# Minibinder edits against an OspG kinase domain-containing protein

The target was an OspG kinase domain-containing protein from an unclassified Symbiopectobacterium.

Target sequence: MDTITLMKPDFPEHKVDFNVGKLIGEGTNGEVFIDADDNAYLIKIYLENEGESVAEVAKHEAEVFRRYYGEDAAMHLVDEEGVSYVRMYKIPGETLSSLPPGSLPNNAEEKFVDMFERLNKLGIMHNDLHSENVLWDSRSQSFFPIDINNIKEKFFNSDINEKIAINNYDQRNWASVLQCIAQKKSAITS

Starting binder: MSDDEDSDELKKMLKKRFKKRLKEEGYDDKLDEAMEILDEAMDDFDDDDDDDDDDDDFIEKLAKEILEKFDDEISFILLGVIQKPRLKLAVER

The predicted pose of the binder on its target:
């Protein structure tokens, strides 16, 4: 169990200690740990990346996460050395890719379209949707997106040919995940 | 013949959804102009003599027309509208 001292970039005099728990996941952007003192939260540490500001990446991810999950859902933080973190809600559910056959209800596709509609109305074009970053929560009977880091303003800054390509890619991603959902509704191997 | 009636149903559904979404987003003052552009685009694609009458191809061509004819904010709204019927058609078939 490691203790890290974090602060908001705008309020460096207000320092808070966090105890970092179990490693939950890792990727190109960094590593994700559970908050040992409050398992409702995760803490993501952002690794140094040449050619891109790590602080801007972390800030952007927190902003998009808050747009979907609410103002209290995520916070961009830094340590005394300037390393960036995001403390965020642990979103309930299991990845779509990990669901056993027959685990989804008959109206699962409708629930998935509801998720699309909410993302769209919030100005979020996921742009990297796949079965490993969509969660199904059986308690709420809902799909939840994770790894949401693209918004309409980035899309608008693209030229027309790139906009067409991004839109086509996004539409194909949605269709592909919908096919995965249909497969997870299929007959149970018992 | 029967395919023409199915195409008309898709167009009617899209028109309803475009209108509803544009009103929800506060574009009442641009509604008539927007719908005229969309009607012309949908009619042009329906009259195309190409071999391929796939609904997915129609939606992709419409998406391109939307991106070319509308400003960024309206384009994003309209693209969201056409994606929902595409997903719903895949579910029902």
């Amino acid at each position: 169990m490691d203790t890290i001292t974090l602060m908001k970039p705008d309020f460096p005099e207000h320092k808070v200690d966090f105890n970092v728990g179990k490693l939950i996941g890792e990727g190109t952007n960094g590593e994700v740990f559970i908050d040992a003192d409050d398992n409702a939260y995760l803490i993501k540490i952002y690794l140094e990346n040449e050619g891109e500001s790590v602080a801007e990446v972390a800030k952007h991810e927190a902003e998009v996460f808050r747009r979907y999950y609410g103002e209290d859902a995520a916070m961009h933080l830094v340590d005394e050395e300037g390393v960036s973190y995001v403390r965020m809600y642990k979103i309930p559910g299991e990845t779509l890719s990990s669901l056993p056959p027959g685990s989804l209800p008959n109206n699962a596709e409708e629930k998935f379209v509801d998720m699309f509609e909410r993302l769209n109305k919030l100005g979020i074009m996921h742009n990297d949707l796949h079965s490993e970053n969509v969660l199904w929560d059986s308690r709420s009977q809902s799909f939840f997106p994770i790894d949401i880091n693209n918004i309409k303003e980035k899309f608008f800054n693209s030229d027309i040919n790139e906009k067409i390509a991004i839109n086509n890619y996004d539409q194909r991603n949605w269709a592909s995940v919908l096919q995965c959902i249909a497969q997870k509704k299929s007959a149970i191997t018992s | 013949m029967s395919d023409d009636e199915d195409s008309d149903e898709l167009k009617k559904m899209l028109k309803k959804r475009f209108k509803k979404r544009l009103k929800e987003e506060g574009y009442d003052d641009k509604l008539d102009e927007a719908m005229e552009i969309l009607d012309e685009a949908m009619d042009d694609f329906d009259d195309d003599d190409d071999d391929d009458d796939d609904d997915d191809d129609f939606i992709e061509k419409l998406a391109k027309e939307i991106l070319e004819k509308f400003d960024d904010e309206i384009s994003f709204i309209l693209l969201g509208v056409i994606q929902k019927p595409r997903l719903k058609l895949a579910v029902e078939r």

All structures and outcomes here were computed, and no binding was measured.

## Trial 1

The edit was phenylalanine in place of Leu79, a residue of the binder's fourth helix that rested against target Phe155 and Asn167. Owing to this edit, the predicted complex strengthened, and the variant became the running best. The ring kept both partners, probably covering them more fully. Elsewhere, binder Arg17 gained a salt bridge to target Glu117.

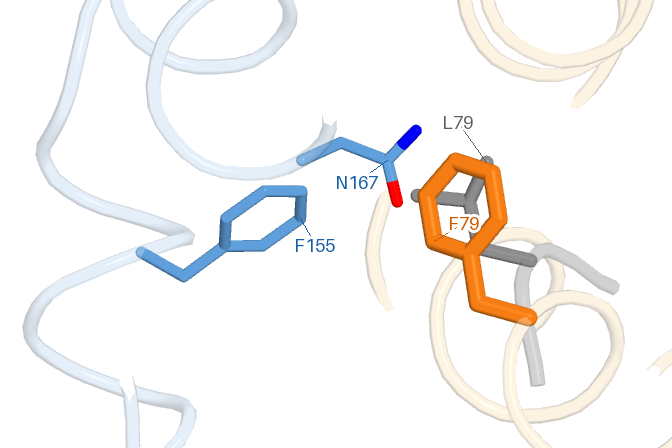
Phenylalanine (orange) in place of binder Leu79 (gray), beside target Phe155 and Asn167 (blue). Throughout, dashed lines are the polar contacts of just the one model drawn; the text follows the consensus of the predictions, so the two can differ.

## Trial 2

Histidine went in place of Arg21, glutamate in place of Ala63 and lysine in place of Asp72. Binder Arg21 had hydrogen-bonded to target Asn120, Ala63 had grazed target Asn167, and Asp72 had paired with target Lys163. When evaluated, this binder was predicted to bind far more weakly than the running best. No reliable placement emerged. Lysine facing lysine may have been repulsive, though any of the edits could have been responsible.

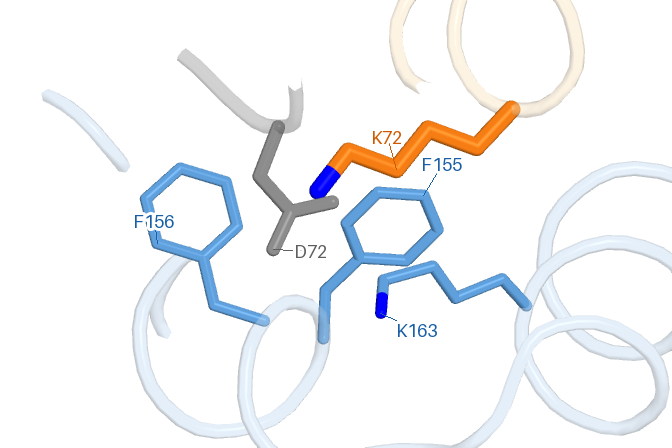
Lysine in place of Asp72, overlaid on the earlier pose, with target Phe155, Phe156 and Lys163.

## Trial 3

The edit was asparagine in place of Gly80, where the binder's fourth helix brushed target Phe116, Glu117 and Asn120. It was computed to be highly unfavorable for binding. The binder had no dependable pose, perhaps because this close approach left little room for a side chain.

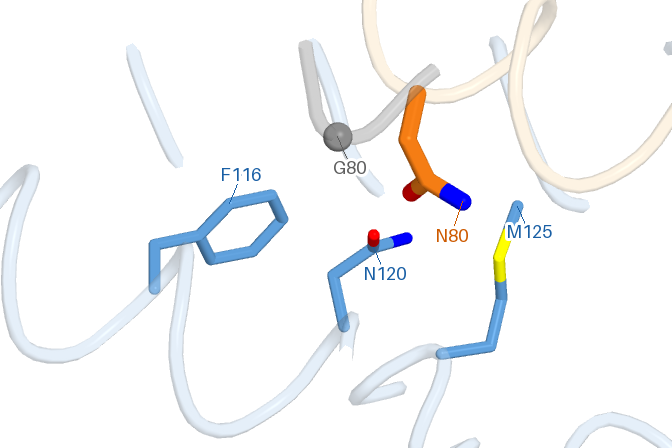
Asparagine in place of Gly80, with target Phe116, Asn120 and Met125.

## Trial 4

Tryptophan went in place of both Arg21 and Phe76, and leucine in place of Ile77. All three binder residues had reached target Asn120, Ile77 only faintly, and Phe76 had also nestled against target Gly123, Met125, Lys152 and Phe156. It would seem that these edits left predicted affinity much lower. The binder could not be placed with confidence. Crowding at position 76 and the loss of Arg21's hydrogen bonds were both plausible causes.

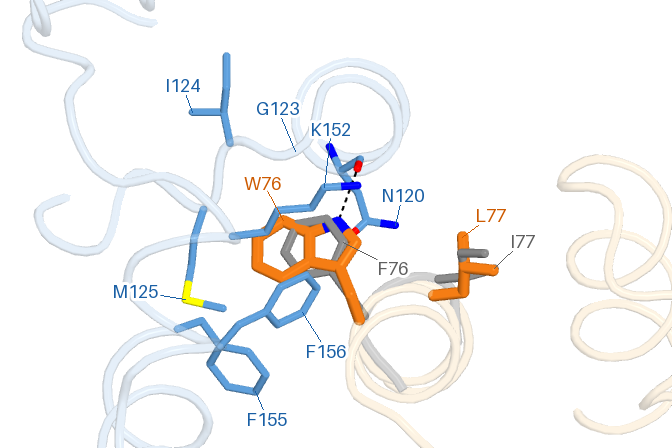
Tryptophan in place of Phe76 and leucine in place of Ile77, with target Asn120, Met125, Lys152 and Phe156.

## Trial 5

The binder's third helix took methionine in place of Glu60, leucine in place of Lys64 and phenylalanine in place of Leu67. On the target, Glu60 had touched Asn168, Lys64 had touched Ile164, and Leu67 had touched Phe155, Ile160, Lys163 and Ile164. Carrying these edits, the binder formed a modelled interaction far weaker than that of the running best. Met60 met target Gln171 and Leu64 stayed on Ile164, but Phe67 kept only Phe155, suggesting that the helix sat less snugly.

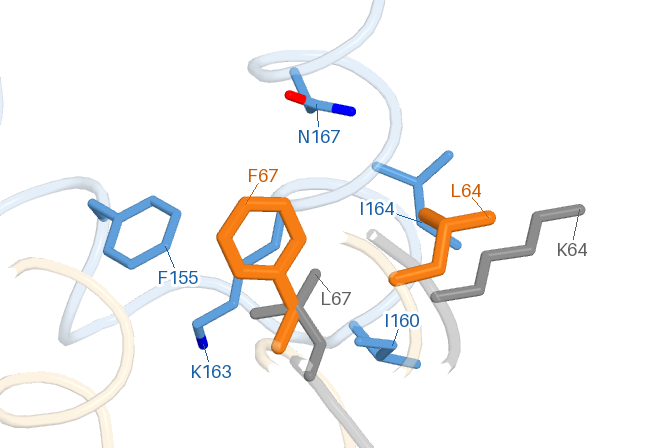
Phenylalanine in place of Leu67 and leucine in place of Lys64, with target Phe155, Ile160, Lys163 and Ile164.

## Trial 6

The edit was glutamine in place of Arg21, which had reached from the binder's first helix to target Asn120 and Lys121. Owing to it, the predicted complex weakened greatly. Glutamine held no lasting contact, so arginine's reach and hydrogen-bonding tip probably mattered. Losing them might also explain trials 2 and 4.

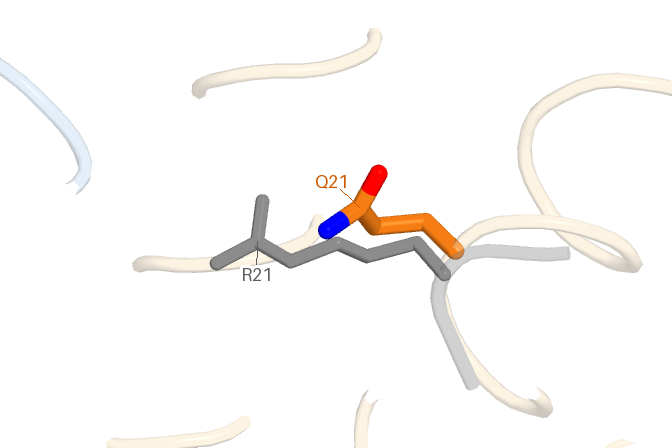
Glutamine in place of Arg21, with the old binder overlaid on the new pose and no target residue near enough to draw.

## Trial 7

The edit was phenylalanine in place of Gln83, a binder loop residue lying against target Phe116. When evaluated, this binder was predicted to bind more weakly than the running best. The ring kept Phe116 and added target Gln171 and Trp174, so the contacts did not explain the loss.

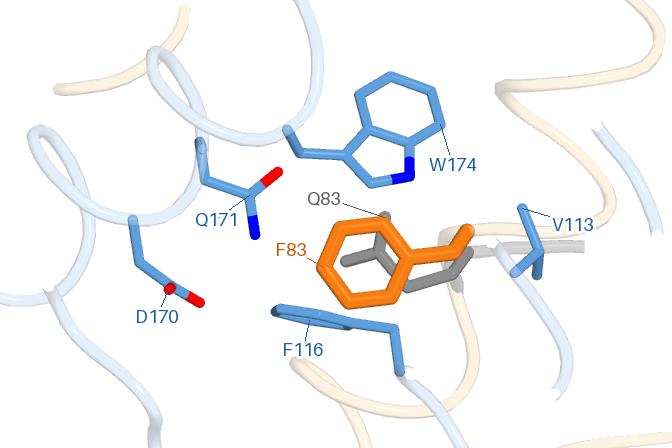
Phenylalanine in place of Gln83, with target Phe116, Gln171 and Trp174.

## Trial 8

Histidine went in place of Ile77, leucine in place of Phe79 and arginine in place of Lys84. Binder Ile77 had grazed target Asn120, Phe79 had covered target Phe155 and Asn167, and Lys84 had paired with target Asp114. The set was computed to be unfavorable for binding. His77 remained marginal and Arg84 added a salt bridge to target Glu117, but Leu79 lost Phe155. Undoing trial 1 likely contributed.

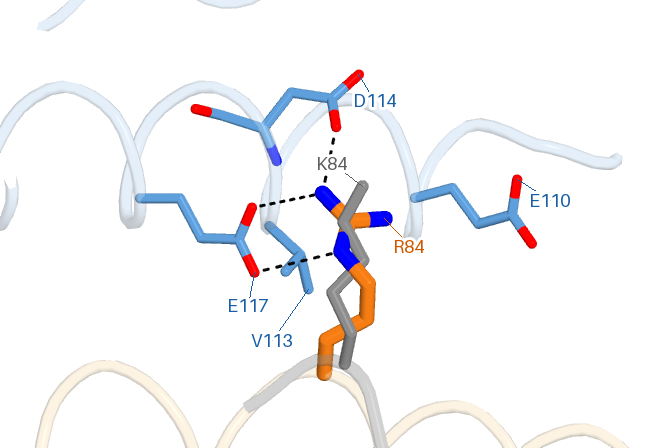
Arginine in place of Lys84, with target Val113, Asp114 and Glu117.

## Trial 9

The binder's first helix took lysine in place of Arg17, tyrosine in place of Arg21 and aspartate in place of Glu25. On the target, Arg17 had paired with Glu117, Arg21 had bonded to Asn120, and Glu25 had skimmed Lys121. It would seem that these edits left expected affinity far lower. No trustworthy pose was found. Given trial 6, removing Arg21 may have been enough.

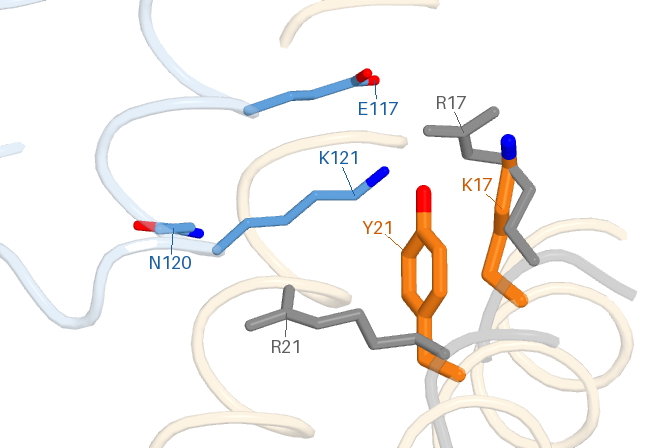
Tyrosine in place of Arg21 and lysine in place of Arg17, with target Glu117, Asn120 and Lys121.

## Trial 10

Arginine went in place of Lys64, tyrosine in place of Leu67 and glutamine in place of Ser75. Binder Lys64 had touched target Ile164, Leu67 had lain among target Phe155, Ile160, Lys163 and Ile164, and Ser75 had no consistent partner. Carrying these edits, the binder formed a predicted interaction stronger than that of the running best, which it replaced.

The pose shifted, and each new residue made a hydrogen bond: Arg64 to target Asn161, Tyr67 to target Asn167 and Gln75 to target Lys163. Binder Glu24 also paired with target Lys121, while Arg17 lost its salt bridge. Adding polar bonds around a hydrophobic patch probably helped, though no single edit could be credited.

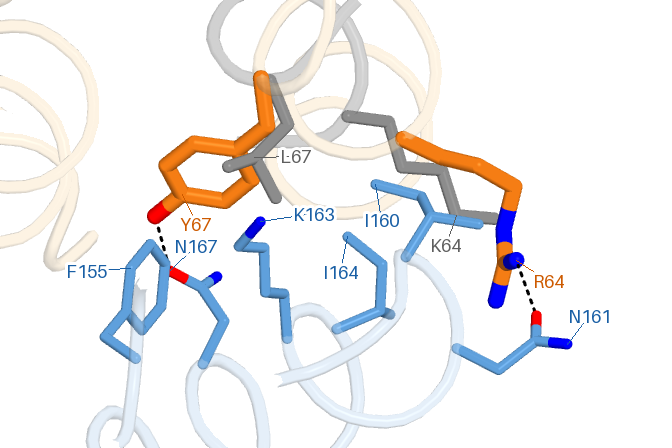
Tyrosine in place of Leu67 and arginine in place of Lys64, with target Phe155, Asn161, Ile164 and Asn167.

## Trial 11

Leucine went in place of Met42, asparagine in place of Asp72 and alanine in place of Leu87. Of these binder residues, only Asp72 had a steady partner, target Phe156. Owing to the edits, the modelled complex weakened. Asn72 added a hydrogen bond to target Lys163, Ala87 reached target Leu178, and Leu42 made no lasting contact. Contacts lost elsewhere, including binder Gln83 with target Phe116, may have outweighed the gains.

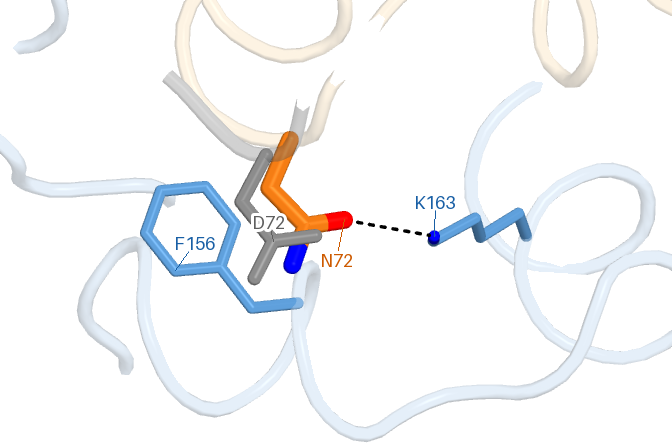
Asparagine in place of Asp72, with target Phe156 and Lys163.

## Trial 12

Glutamine went in place of Glu25, asparagine in place of Gly80 and phenylalanine in place of Lys84. Binder Glu25 had skimmed target Lys121, Gly80 had brushed target Phe116 and Asn120, and Lys84 had a backbone hydrogen bond with target Gln171. When evaluated, this binder was predicted to bind more weakly than the running best. Phe84 lay on target Val113, Phe116 and Glu117, while Gln25 and Asn80 remained marginal. The pose moved, possibly to accommodate Asn80, and binder Glu24 lost its salt bridge.

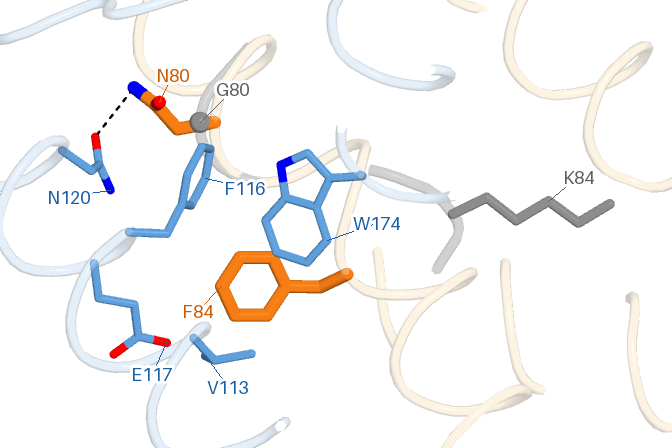
Phenylalanine in place of Lys84 and asparagine in place of Gly80, with the old binder overlaid on the new pose, near target Val113, Phe116 and Asn120.

## Trial 13

The edit was asparagine in place of Asp72 alone, where the binder leaned on target Phe156. It was computed to be about neutral for binding, and the running best stayed. The similarly sized amide kept that contact, suggesting that the charge was dispensable in this pose and that trial 11's loss involved its other edits.

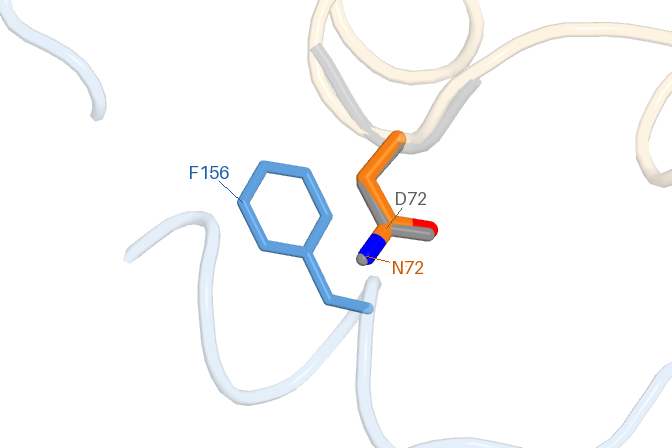
Asparagine in place of Asp72, with target Phe156.

## Trial 14

Glutamine went in place of Glu25, phenylalanine in place of Lys84 and alanine in place of Leu87. Binder Glu25 had grazed target Lys121, Lys84 had bonded to target Gln171, and Leu87 had no regular partner. It would seem that these edits left predicted affinity lower. Gln25 changed little. Phe84 and Ala87 both met target Trp174, while binder Pro85 lost it and Gln83 lost its hydrogen bond to target Asp170. That rearrangement may have been costly.

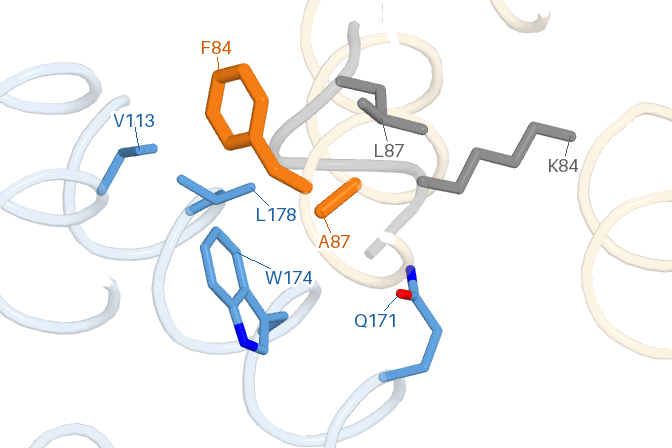
Phenylalanine in place of Lys84 and alanine in place of Leu87, with the old binder overlaid on the new pose, near target Val113, Gln171 and Trp174.

## Trial 15

The edit was aspartate in place of binder Glu24, which had formed a salt bridge with target Lys121 while lying near the like-charged target Glu117. Carrying it, the binder formed a computed interaction weaker than that of the running best. Aspartate only grazed Lys121, apparently too short to keep the pairing.

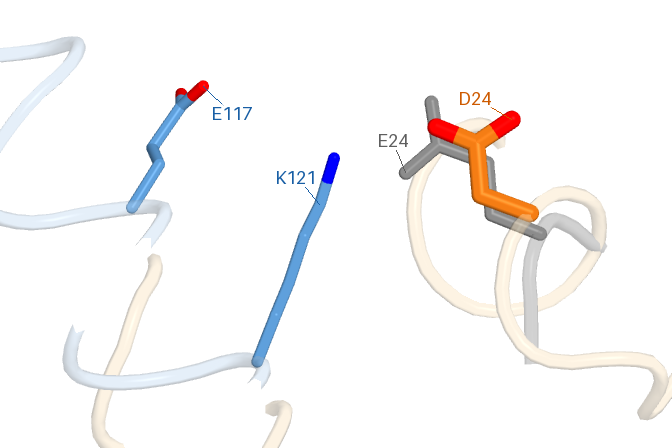
Aspartate in place of Glu24, with target Glu117 and Lys121.

## Trial 16

Glutamate went in place of Arg64, aspartate in place of Glu68 and serine in place of Asp72. On the target, Arg64 had bonded to Asn161 and touched Ile164, Glu68 had touched Ile160, and Asp72 had touched Phe156. Owing to these edits, the predicted complex weakened sharply. The packing partners remained, but the Asn161 bond vanished, as did binder Gln83's bond to target Asp170. Those losses probably contributed.

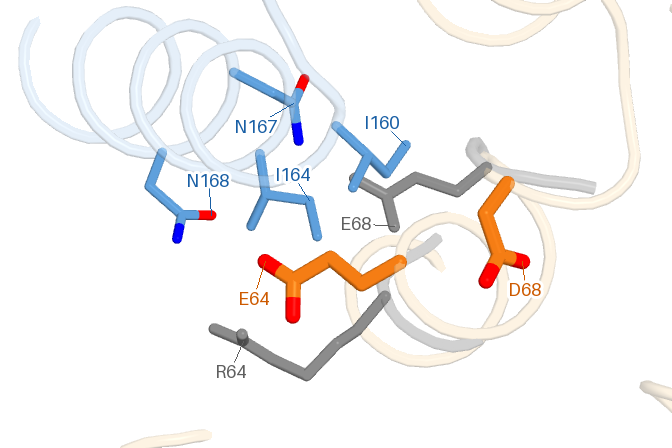
Glutamate in place of Arg64 and aspartate in place of Glu68, with the old binder overlaid on the new pose, near target Ile160 and Ile164.

## The best design and what the target wants

Trial 10 gave the best design, predicted to bind far better than the start, with a confidently modelled interface. It carried Arg64, Tyr67, Gln75 and Phe79.

Final binder: MSDDEDSDELKKMLKKRFKKRLKEEGYDDKLDEAMEILDEAMDDFDDDDDDDDDDDDFIEKLAREIYEKFDDEIQFILFGVIQKPRLKLAVER

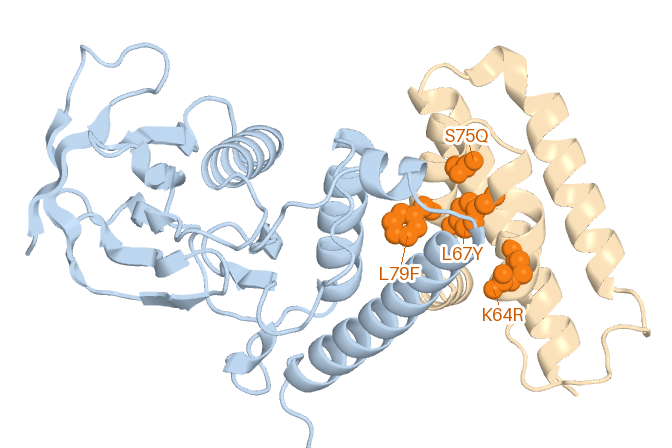
The final complex, with the target pale blue, the binder pale orange and side chains changed from the start as orange spheres.

The predictions favored an aromatic center, with binder Phe76 and Phe79 against target Met125 and Phe155, and Tyr67 on target Phe155, Ile160 and Ile164. Around it they favored long polar side chains: binder Arg21 for target Asn120, Glu24 for Lys121, Arg64 for Asn161, Gln75 for Lys163 and Gln83 for Asp170. The evidence for Arg64, Tyr67 and Gln75 came from a joint edit. Binder position 72 accepted aspartate or asparagine.

They disfavored replacing binder Arg21, shortening Glu24, putting asparagine at Gly80, and placing phenylalanine at 83 or, in the combinations tried, at 84.